# Designing a nanobody against a response regulator receiver protein

The target is a response regulator receiver protein from Methanofollis, and the binder is a nanobody. Residues are numbered sequentially along each chain.

Target sequence: MGHNVLVVDDDRVTLEMMDLILHRIGYEPLIPQSIPEALEIARKRRPDLILLDVQMAPVDGWGFLDALLEGRAGADIPVMLFTARHLLPEEYARYGRRVVGVLEKPISPLELKEALDGYFSEGSG

Starting nanobody, the first parent sequence: QVQLQESGGGLVQPGGSLRLSCAASGRTFRIPAMSWFRQAPGKEREFVAVAFKVGGPTFYADSVQGRFTVSRDDAKNTVYLQMNSLKPEDTAVYYCAIVALTDRGRPESYWGQGTQVTVSS

This is the structural model for those sequences.
């Protein structure tokens, strides 16, 4: 049973691809159907990591984080950005304390496996 | 848990260079992000640079892009800031900041005490 990874992205093709890739590389993906469901899963299931796309609409990834931080449950779940755009300095200044890595889209299954294995094998407790 | 110690600040003439260091110590920990901020007199603390371990990207504030380079030595849990072509507006207290995963694997931010950089004739 691998680590639980919540995928927050508004692109259904990406969600379907990530579901398959994460299972294949040894993780347990949590694939919400909506932003409200993503918040519920984060709070109730307490995934080990959130893979977050910043470029979402109508609520962007930072809006998702703001909503999550309003509650105590899930507010400390580490976030790895998985996005096609670069972080702006202001975004890092505001949100960086939650960000444990940045992965650029597109990513191969091997690259994703290396990133996640590296992250989880560093002795998380 | 985690303690940060900056060094390398000082007085330098415009156009000069300085290299800041920040070493993290404490219990066994992971440090996914190591960064630098600065605060000039009368101004809010502002972001300067960050180096991520996973994926490996670095990001810089526009005002220092091309002049400053952030790097990390994970064997020593140390982040560096190489500052070249220094300008008077770079005068500030420079702070090291990290995101660390300590007990329970949750991210926490830690800040150093700061080191003064003064760029003047």
């Amino acid at each position: 049973m691998g680590h639980n990874v919540l995928v927050v992205d508004d692109d259904r093709v990406t969600l379907e691809m990530m579901d398959l890739i994460l299972h294949r590389i040894g993780y347990e993906p949590l694939i919400p159907q909506s932003i409200p469901e993503a918040l519920e899963i984060a709070r109730k299931r307490r995934p080990d990591l959130i893979l977050l796309d910043v470029q979402m609409a109508p609520v962007d990834g930072w809006g998702f984080l703001d909503a999550l931080l309003e509650g105590r449950a899930g507010a400390d779940i580490p976030v790895m950005l998985f996005t096609a755009r670069h972080l702006l300095p202001e975004e890092y200044a505001r949100y960086g304390r939650r960000v444990v890595g940045v992965l650029e889209k597109p990513i191969s299954p091997l690259e994703l496996k290396e990133a996640l294995d590296g992250y989880f094998s560093e002795g998380s407790g | 848990q985690v303690q940060l110690q900056e060094s390398g600040g000082g007085l330098v003439q415009p156009g000069g260079s300085l290299r800041l260091s920040c070493a993290a110590s404490g219990r066994t920990f992971r440090i996914p992000a190591m960064s630098w901020f600065r605060q000039a007199p009368g101004k809010e603390r502002e972001f300067v640079a960050v180096a991520f371990k996973v994926g490996g990207p670095t990001f810089y504030a526009d005002s220092v892009q091309g002049r400053f380079t952030v790097s990390r030595d994970d064997a020593k849990n140390t982040v560096y800031l190489q500052m070249n072509s220094l300008k008077p507006e770079d005068t500030a207290v420079y702070y090291c900041a990290i995101v660390a995963l300590t007990d329970r694997g949750r991210p926490e931010s830690y800040w150093g005490q700061g080191t003064q950089v003064t760029v003047s004739s």

Every structure and every binding outcome described here comes from a computer model's prediction, not from a laboratory measurement.

## The end of CDR2 and the tip of CDR3

Q: Does binding survive F59P intact?

A: Yes, and it is predicted to improve, so F59P joins the parent sequence. Residue 59 is at the far end of the binder's CDR2, where Phe59 lies against the target's Leu87 and Val102. Pro59 keeps only Leu87. Elsewhere, the binder's Pro32 gains the target's Tyr119, and Gly56 pairs backbone to backbone with Val102. Those gains may outweigh the lost aromatic surface.

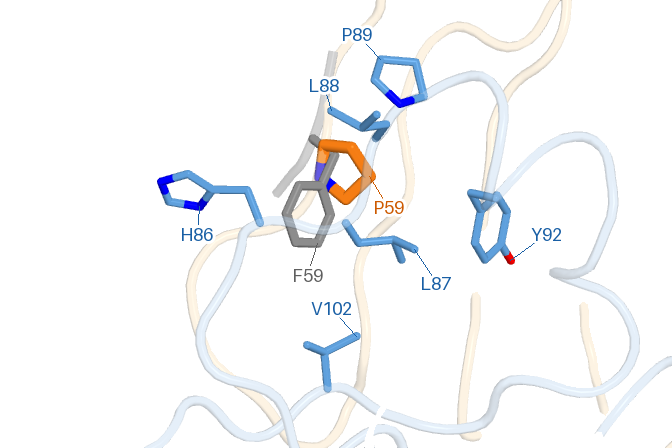
F59P in close-up, with the old side chain gray, the new one orange and target residues including Leu87, Tyr92 and Val102 blue. Dashes in these pictures mark polar contacts in a single prediction; only those that persist from model to model count as bonds in the text.

Q: Can you tell me whether S109Y improves the affinity of this binder for the target?

A: No, predicted affinity holds steady, and the parent sequence stays as it is. Ser109, in the binder's CDR3, sits against the target's Arg97. Tyr109 shifts to Arg98, with a side-chain hydrogen bond to that residue's backbone. Meanwhile the binder's Val99 loses Arg97, and Gly56 loses its backbone pairing with Val102. The gains and losses plausibly cancel.

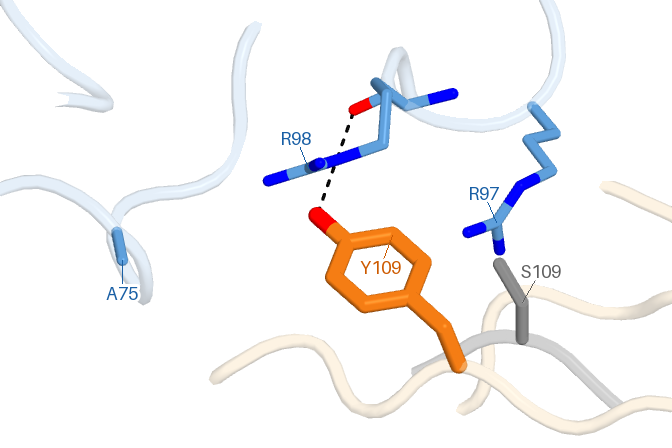
S109Y in close-up, with the target's Ala75, Arg97 and Arg98.

## Position 52, in the middle of CDR2

Q: Is the F52L variant predicted to be an improvement on the parent sequence?

A: No, it is a predicted step backward, and Phe52 stays. In the parent sequence this CDR2 side chain spans the target's Leu87, Tyr92 and the run from Val99 to Val102. Leu52 reaches only Gly101 and Val102. A new salt bridge between the binder's Arg106 and the target's Asp76 doesn't rescue the design. Leucine is smaller and lacks the aromatic ring, which probably explains the lost coverage.

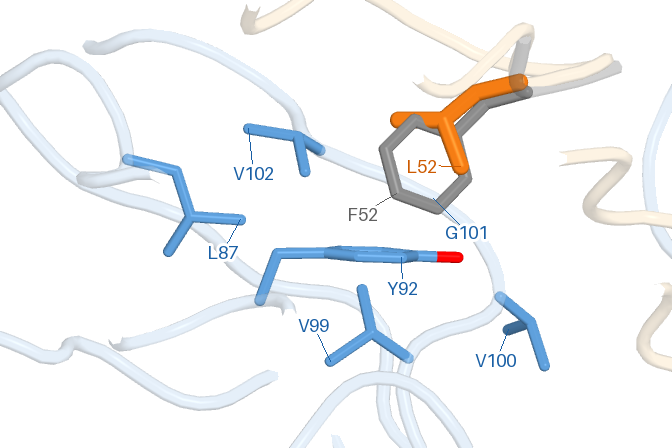
F52L in close-up, with the target's Leu87, Tyr92 and Val99 to Val102.

Q: Following F52Y, how does the binder compare with the parent sequence?

A: It is predicted to bind worse, so Phe52 remains. Tyr52 keeps the aromatic ring and most of the old contacts, losing only the target's Leu87, and its side chain adds a hydrogen bond to the backbone of Gly96. The extra hydroxyl makes the side chain more polar, which may suit this mostly greasy patch less well.

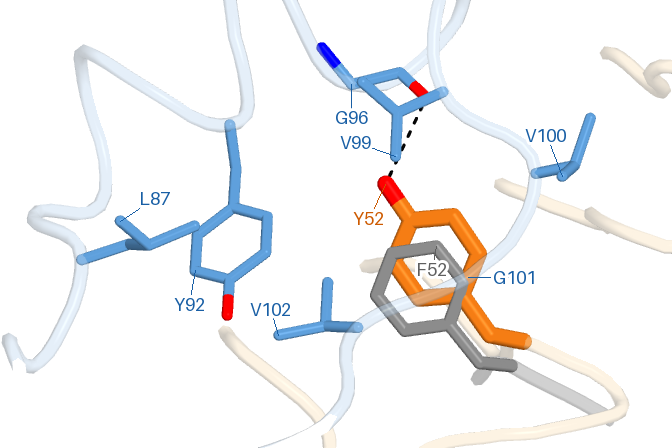
F52Y in close-up, with the target's Leu87, Tyr92, Gly96 and Val99 to Val102.

## CDR1 and its neighbors

Q: Will the target be bound less tightly after S35A and P107F together?

A: Yes, far less tightly by prediction, and neither change is kept. The binder's Ser35, in CDR1, only grazes the target's Tyr92, while Pro107, in CDR3, rests on Asp76 and Pro78. With both changed, the model finds no placement it trusts. Phe107 is much bulkier than proline and may not fit, but the pair can't be separated here.

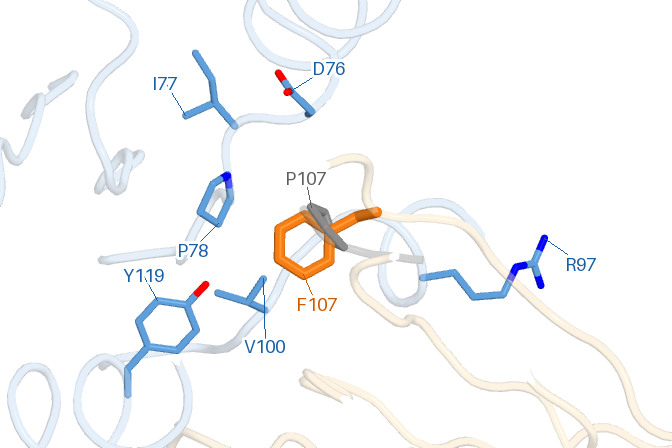
P107F in close-up, with target residues including Asp76, Ile77 and Pro78.

Q: Does binding survive R30H with G55N intact?

A: No, it is predicted to weaken severely, and the parent sequence is unchanged. His30, in CDR1, still makes a side-chain hydrogen bond to the backbone of the target's Tyr119 and also rests on that residue. Asn55, in CDR2, touches Val102 and Leu103 as lightly as Gly55 did. The binder's Gly56 loses its backbone pairing with Val102, but that alone hardly explains so large a drop.

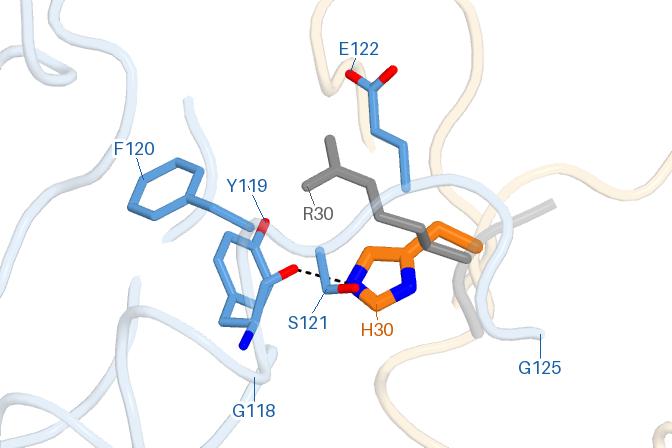
R30H in close-up, with target residues including Tyr119, Phe120 and Glu122.

## CDR2 against the Tyr92 to Val102 face

Q: Does combining F52W with V54P improve the predicted affinity of this binder?

A: No, predicted affinity drops sharply, and both original residues stay. The binder's Phe52 covers the target's Leu87, Tyr92 and Val99 to Val102, while Val54 sits against Met80, Ala115, Gly118 and Tyr119. The doubly changed design has no reliable pose. Tryptophan is larger than phenylalanine and proline stiffens the backbone, so either could be at fault.

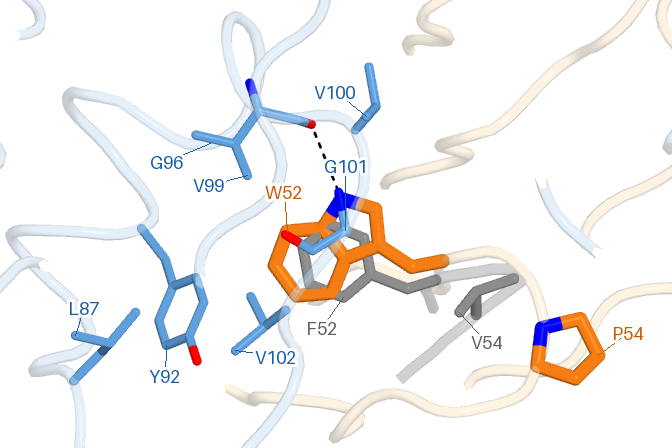
F52W and V54P in close-up, with target residues including Leu87, Tyr92 and Val99 to Val102.

Q: With respect to the target, is the variant carrying I31N and G56Y an improvement on the parent sequence?

A: No, the prediction is a large step backward, and neither change is carried forward. Ile31, in CDR1, has no steady contact with the target to lose. Gly56, in CDR2, pairs backbone to backbone with the target's Val102. The model can't place the altered pair with confidence. A bulky tyrosine in place of glycine may crowd that pairing, though the two changes are not tested apart.

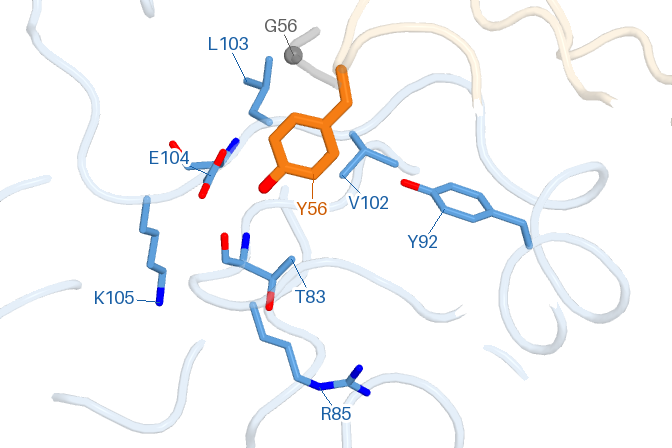
G56Y in close-up, with target residues including Tyr92, Val102 and Glu104.

Q: Following F52V and G56L, how does the binder compare with the parent sequence?

A: It is predicted to bind far worse, so Phe52 and Gly56 both stay. The first normally covers the target's Leu87, Tyr92 and Val99 to Val102, and the second holds the backbone pairing with Val102. No dependable pose emerges for the double variant. Valine is much smaller than phenylalanine, so lost coverage is a likely contributor, but the leucine could matter too.

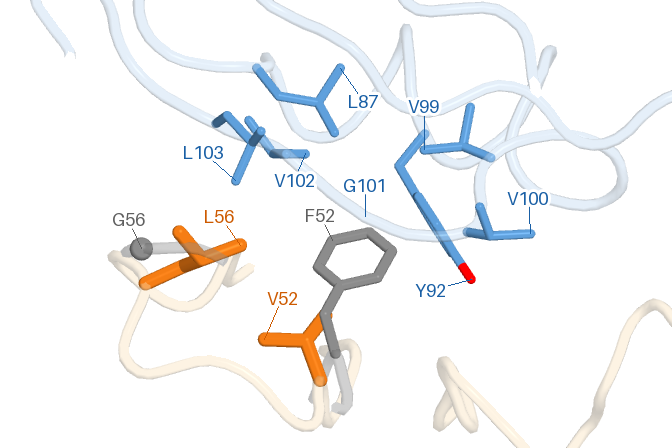
F52V and G56L laid onto the earlier design's pose, with target residues including Leu87, Tyr92 and Val99 to Val102.

Q: Will the target be bound less tightly after V50D?

A: Yes, much less tightly according to the model, and Val50 is retained. This CDR2 residue rests on the target's Tyr92. With Asp50 the predicted pose is no longer trustworthy. Here a single change is responsible: a greasy side chain becomes a negatively charged one, which is probably costly against an aromatic ring.

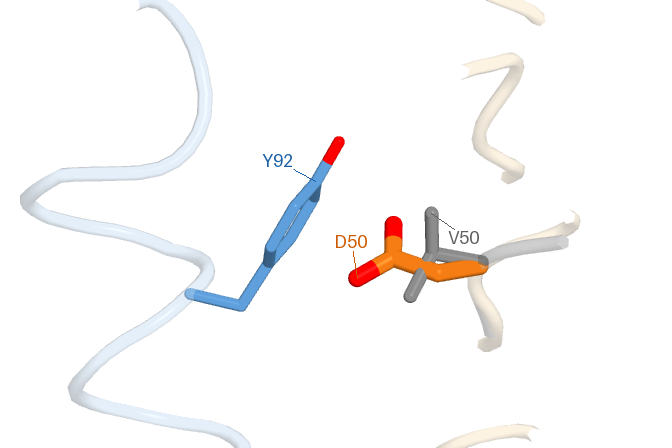
V50D laid onto the earlier design's pose, with the target's Tyr92.

## CDR3 at Arg97, and the end of CDR2 again

Q: Does binding survive V99Y intact?

A: No, it is predicted to weaken greatly, and Val99 stays for now. This CDR3 residue sits against the target's Arg97. Once it becomes Tyr99, the model offers no confident arrangement. Tyrosine is far larger than valine, so the site may lack room for it.

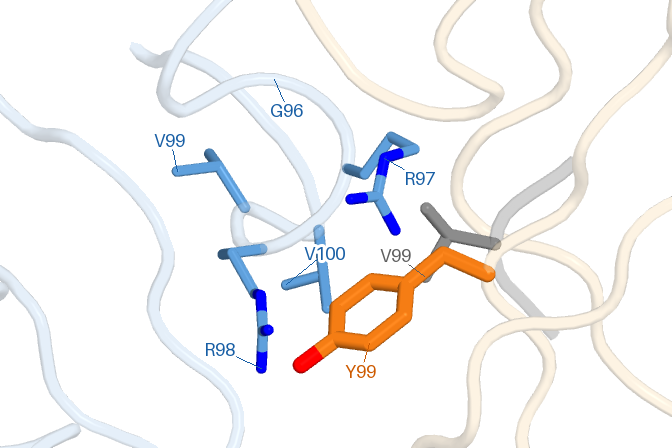
V99Y in close-up, with the target's Gly96 to Val100.

Q: Does P59W improve the affinity of this binder for the target?

A: No, predicted affinity drops, and Pro59 keeps its place. Trp59 touches more of the target than proline does, adding Leu81 and Val102 to Leu87, and the binder's Phe37 gains Tyr92 and Ala93. Against that, Pro32 loses Tyr119. The contacts don't settle the matter, but a large aromatic residue again ranks below proline here, as Phe59 did.

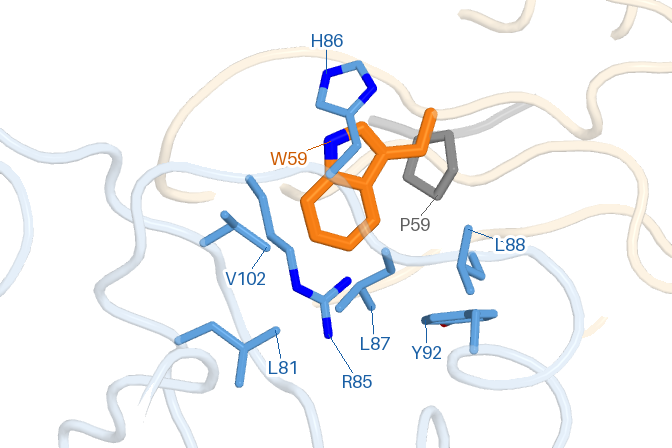
P59W in close-up, with target residues including Leu81, Leu87 and Val102.

Q: Is the variant with V99I and P107A predicted to improve on the parent sequence?

A: Yes, an improvement, and both CDR3 changes enter the parent sequence. Ile99 extends from the target's Arg97 to Arg98, Val99 and Val100. Ala107 still rests on Pro78 and now pairs backbone to backbone with Asp76. The binder's Gly56 loses its pairing with Val102. Isoleucine's slightly larger greasy surface probably helps, but the two changes arrive together, so neither can claim the gain.

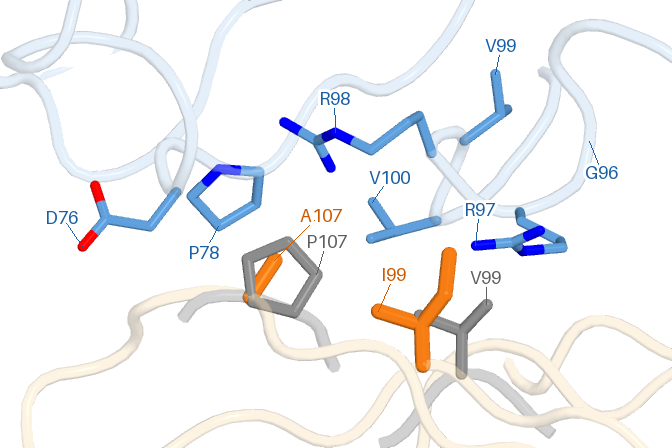
V99I and P107A in close-up, with target residues including Asp76, Pro78 and Arg97 to Val100.

## CDR3 and CDR1 around Tyr119

Q: Following L101S, how does the binder compare with the parent sequence?

A: It is predicted to bind far worse, and Leu101 stays. This CDR3 leucine lies against the target's Tyr119, whereas Ser101 has no steady contact. The binder's Val50 also loses Tyr92. Arg106 gives up a hydrogen bond to the backbone of Pro47 but gains a salt bridge with Asp76, which isn't enough. Serine is small and polar, a likely poor substitute for leucine beside an aromatic ring.

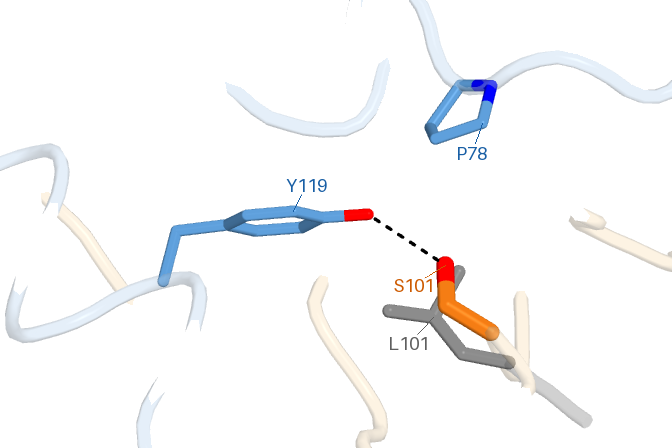
L101S in close-up, with the target's Pro78 and Tyr119.

Q: Will the target be bound less tightly after R30G?

A: Yes, less tightly by prediction, so Arg30 stays. Its side chain, in CDR1, hydrogen-bonds to the backbone of the target's Tyr119 and Phe120. Glycine has no side chain to do this, which is the likely cost. New contacts from the binder's Lys53 to the backbone of Gly118, and from Arg104 to His3 and Asp48, don't make up the difference.

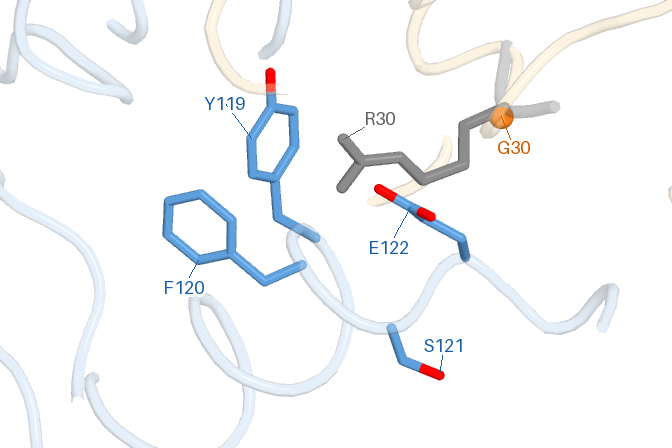
R30G in close-up, with the target's Tyr119 to Glu122.

## The outer edge of CDR2 and the CDR3 tip

Q: Does binding survive G56L intact when it is the only change?

A: No, it is predicted to weaken, and Gly56 remains. In the current parent sequence this glycine barely meets the target's Val102. Leu56 regains the backbone pairing with Val102 and reaches Glu104, while the binder's Phe47 gains Pro89. The design ranks lower despite these additions. A greasy leucine beside a charged glutamate may be a poor match.

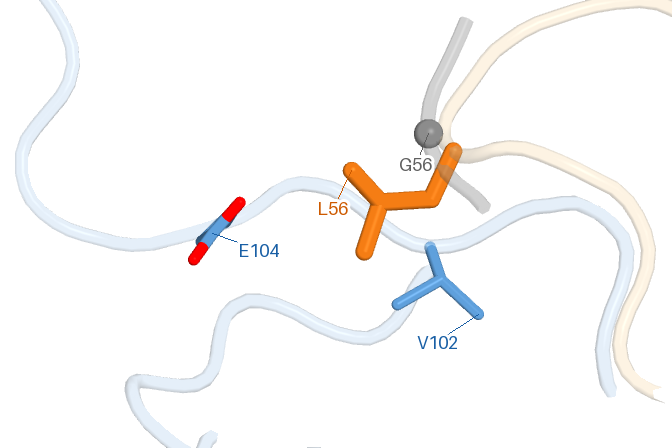
G56L in close-up, with the target's Val102 and Glu104.

Q: Does S109Y, tried again beside Ile99 and Ala107, improve the predicted affinity?

A: Yes, predicted affinity improves, and Tyr109 joins the parent sequence. Ser109 makes a side-chain hydrogen bond to the backbone of the target's Arg97, while Tyr109 lies against Arg98 instead. The binder's Arg106 gains a salt bridge with Asp48, and Ala107 gains contact with Asp76. The same change made no real difference earlier, so its benefit seems to depend on its neighbors.

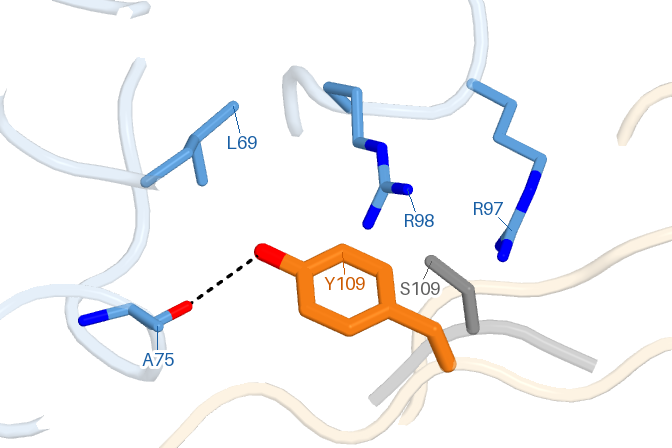
S109Y in close-up, with the target's Leu69, Ala75, Arg97 and Arg98.

Q: Is the P57I variant predicted to be an improvement on the parent sequence?

A: No, the two are predicted to be roughly equal, and Pro57 stays. This CDR2 residue rests on the target's Val102. Ile57 keeps that contact and adds Glu104, while the binder's Val54 loses Ala115. The small gain and small loss may offset each other.

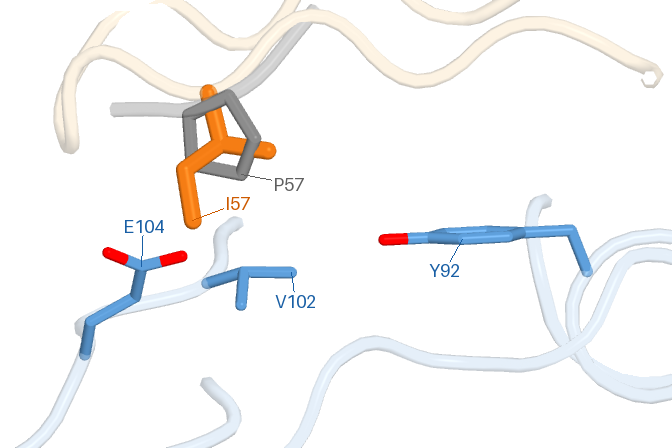
P57I in close-up, with the target's Tyr92, Val102 and Glu104.

## The finished interface

The best design overall is the parent sequence carrying F59P, V99I, P107A and S109Y. It is predicted to bind far better than the starting nanobody, with a confident modelled interface.

Final sequence: QVQLQESGGGLVQPGGSLRLSCAASGRTFRIPAMSWFRQAPGKEREFVAVAFKVGGPTPYADSVQGRFTVSRDDAKNTVYLQMNSLKPEDTAVYYCAIIALTDRGRAEYYWGQGTQVTVSS

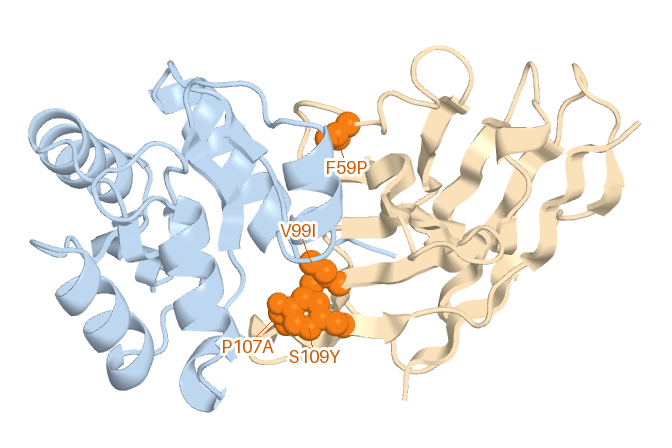
The whole final complex, target pale blue and binder pale orange, with the side chains that differ from the start as orange spheres.

## What this target wants from a binder

The predictions favor a greasy center. Position 52 wants phenylalanine, since leucine and tyrosine each rank lower alone; tryptophan and valine fail only in company with other changes. Position 50 suits valine and should not carry a negative charge. Position 101 wants leucine against the target's Tyr119, not a small polar residue.

Around that center, size matters. Position 59 favors proline over phenylalanine or tryptophan, even though tryptophan touches more of the target. Position 56 favors glycine over leucine, while position 57 accepts proline or isoleucine. At position 99, tyrosine is best avoided; isoleucine does well alongside alanine at 107, though their shares of the gain are unknown. Tyrosine at 109 pays off beside that pair, but not before it.

At the edges, polar reach counts. Arginine at 30 is favored over glycine for its hold on the backbone near the target's Tyr119. Arginine at 106, never varied here, meets the target's acidic Asp48 in the final model and seems worth keeping. More contacts do not guarantee a better prediction, so each change deserves its own test.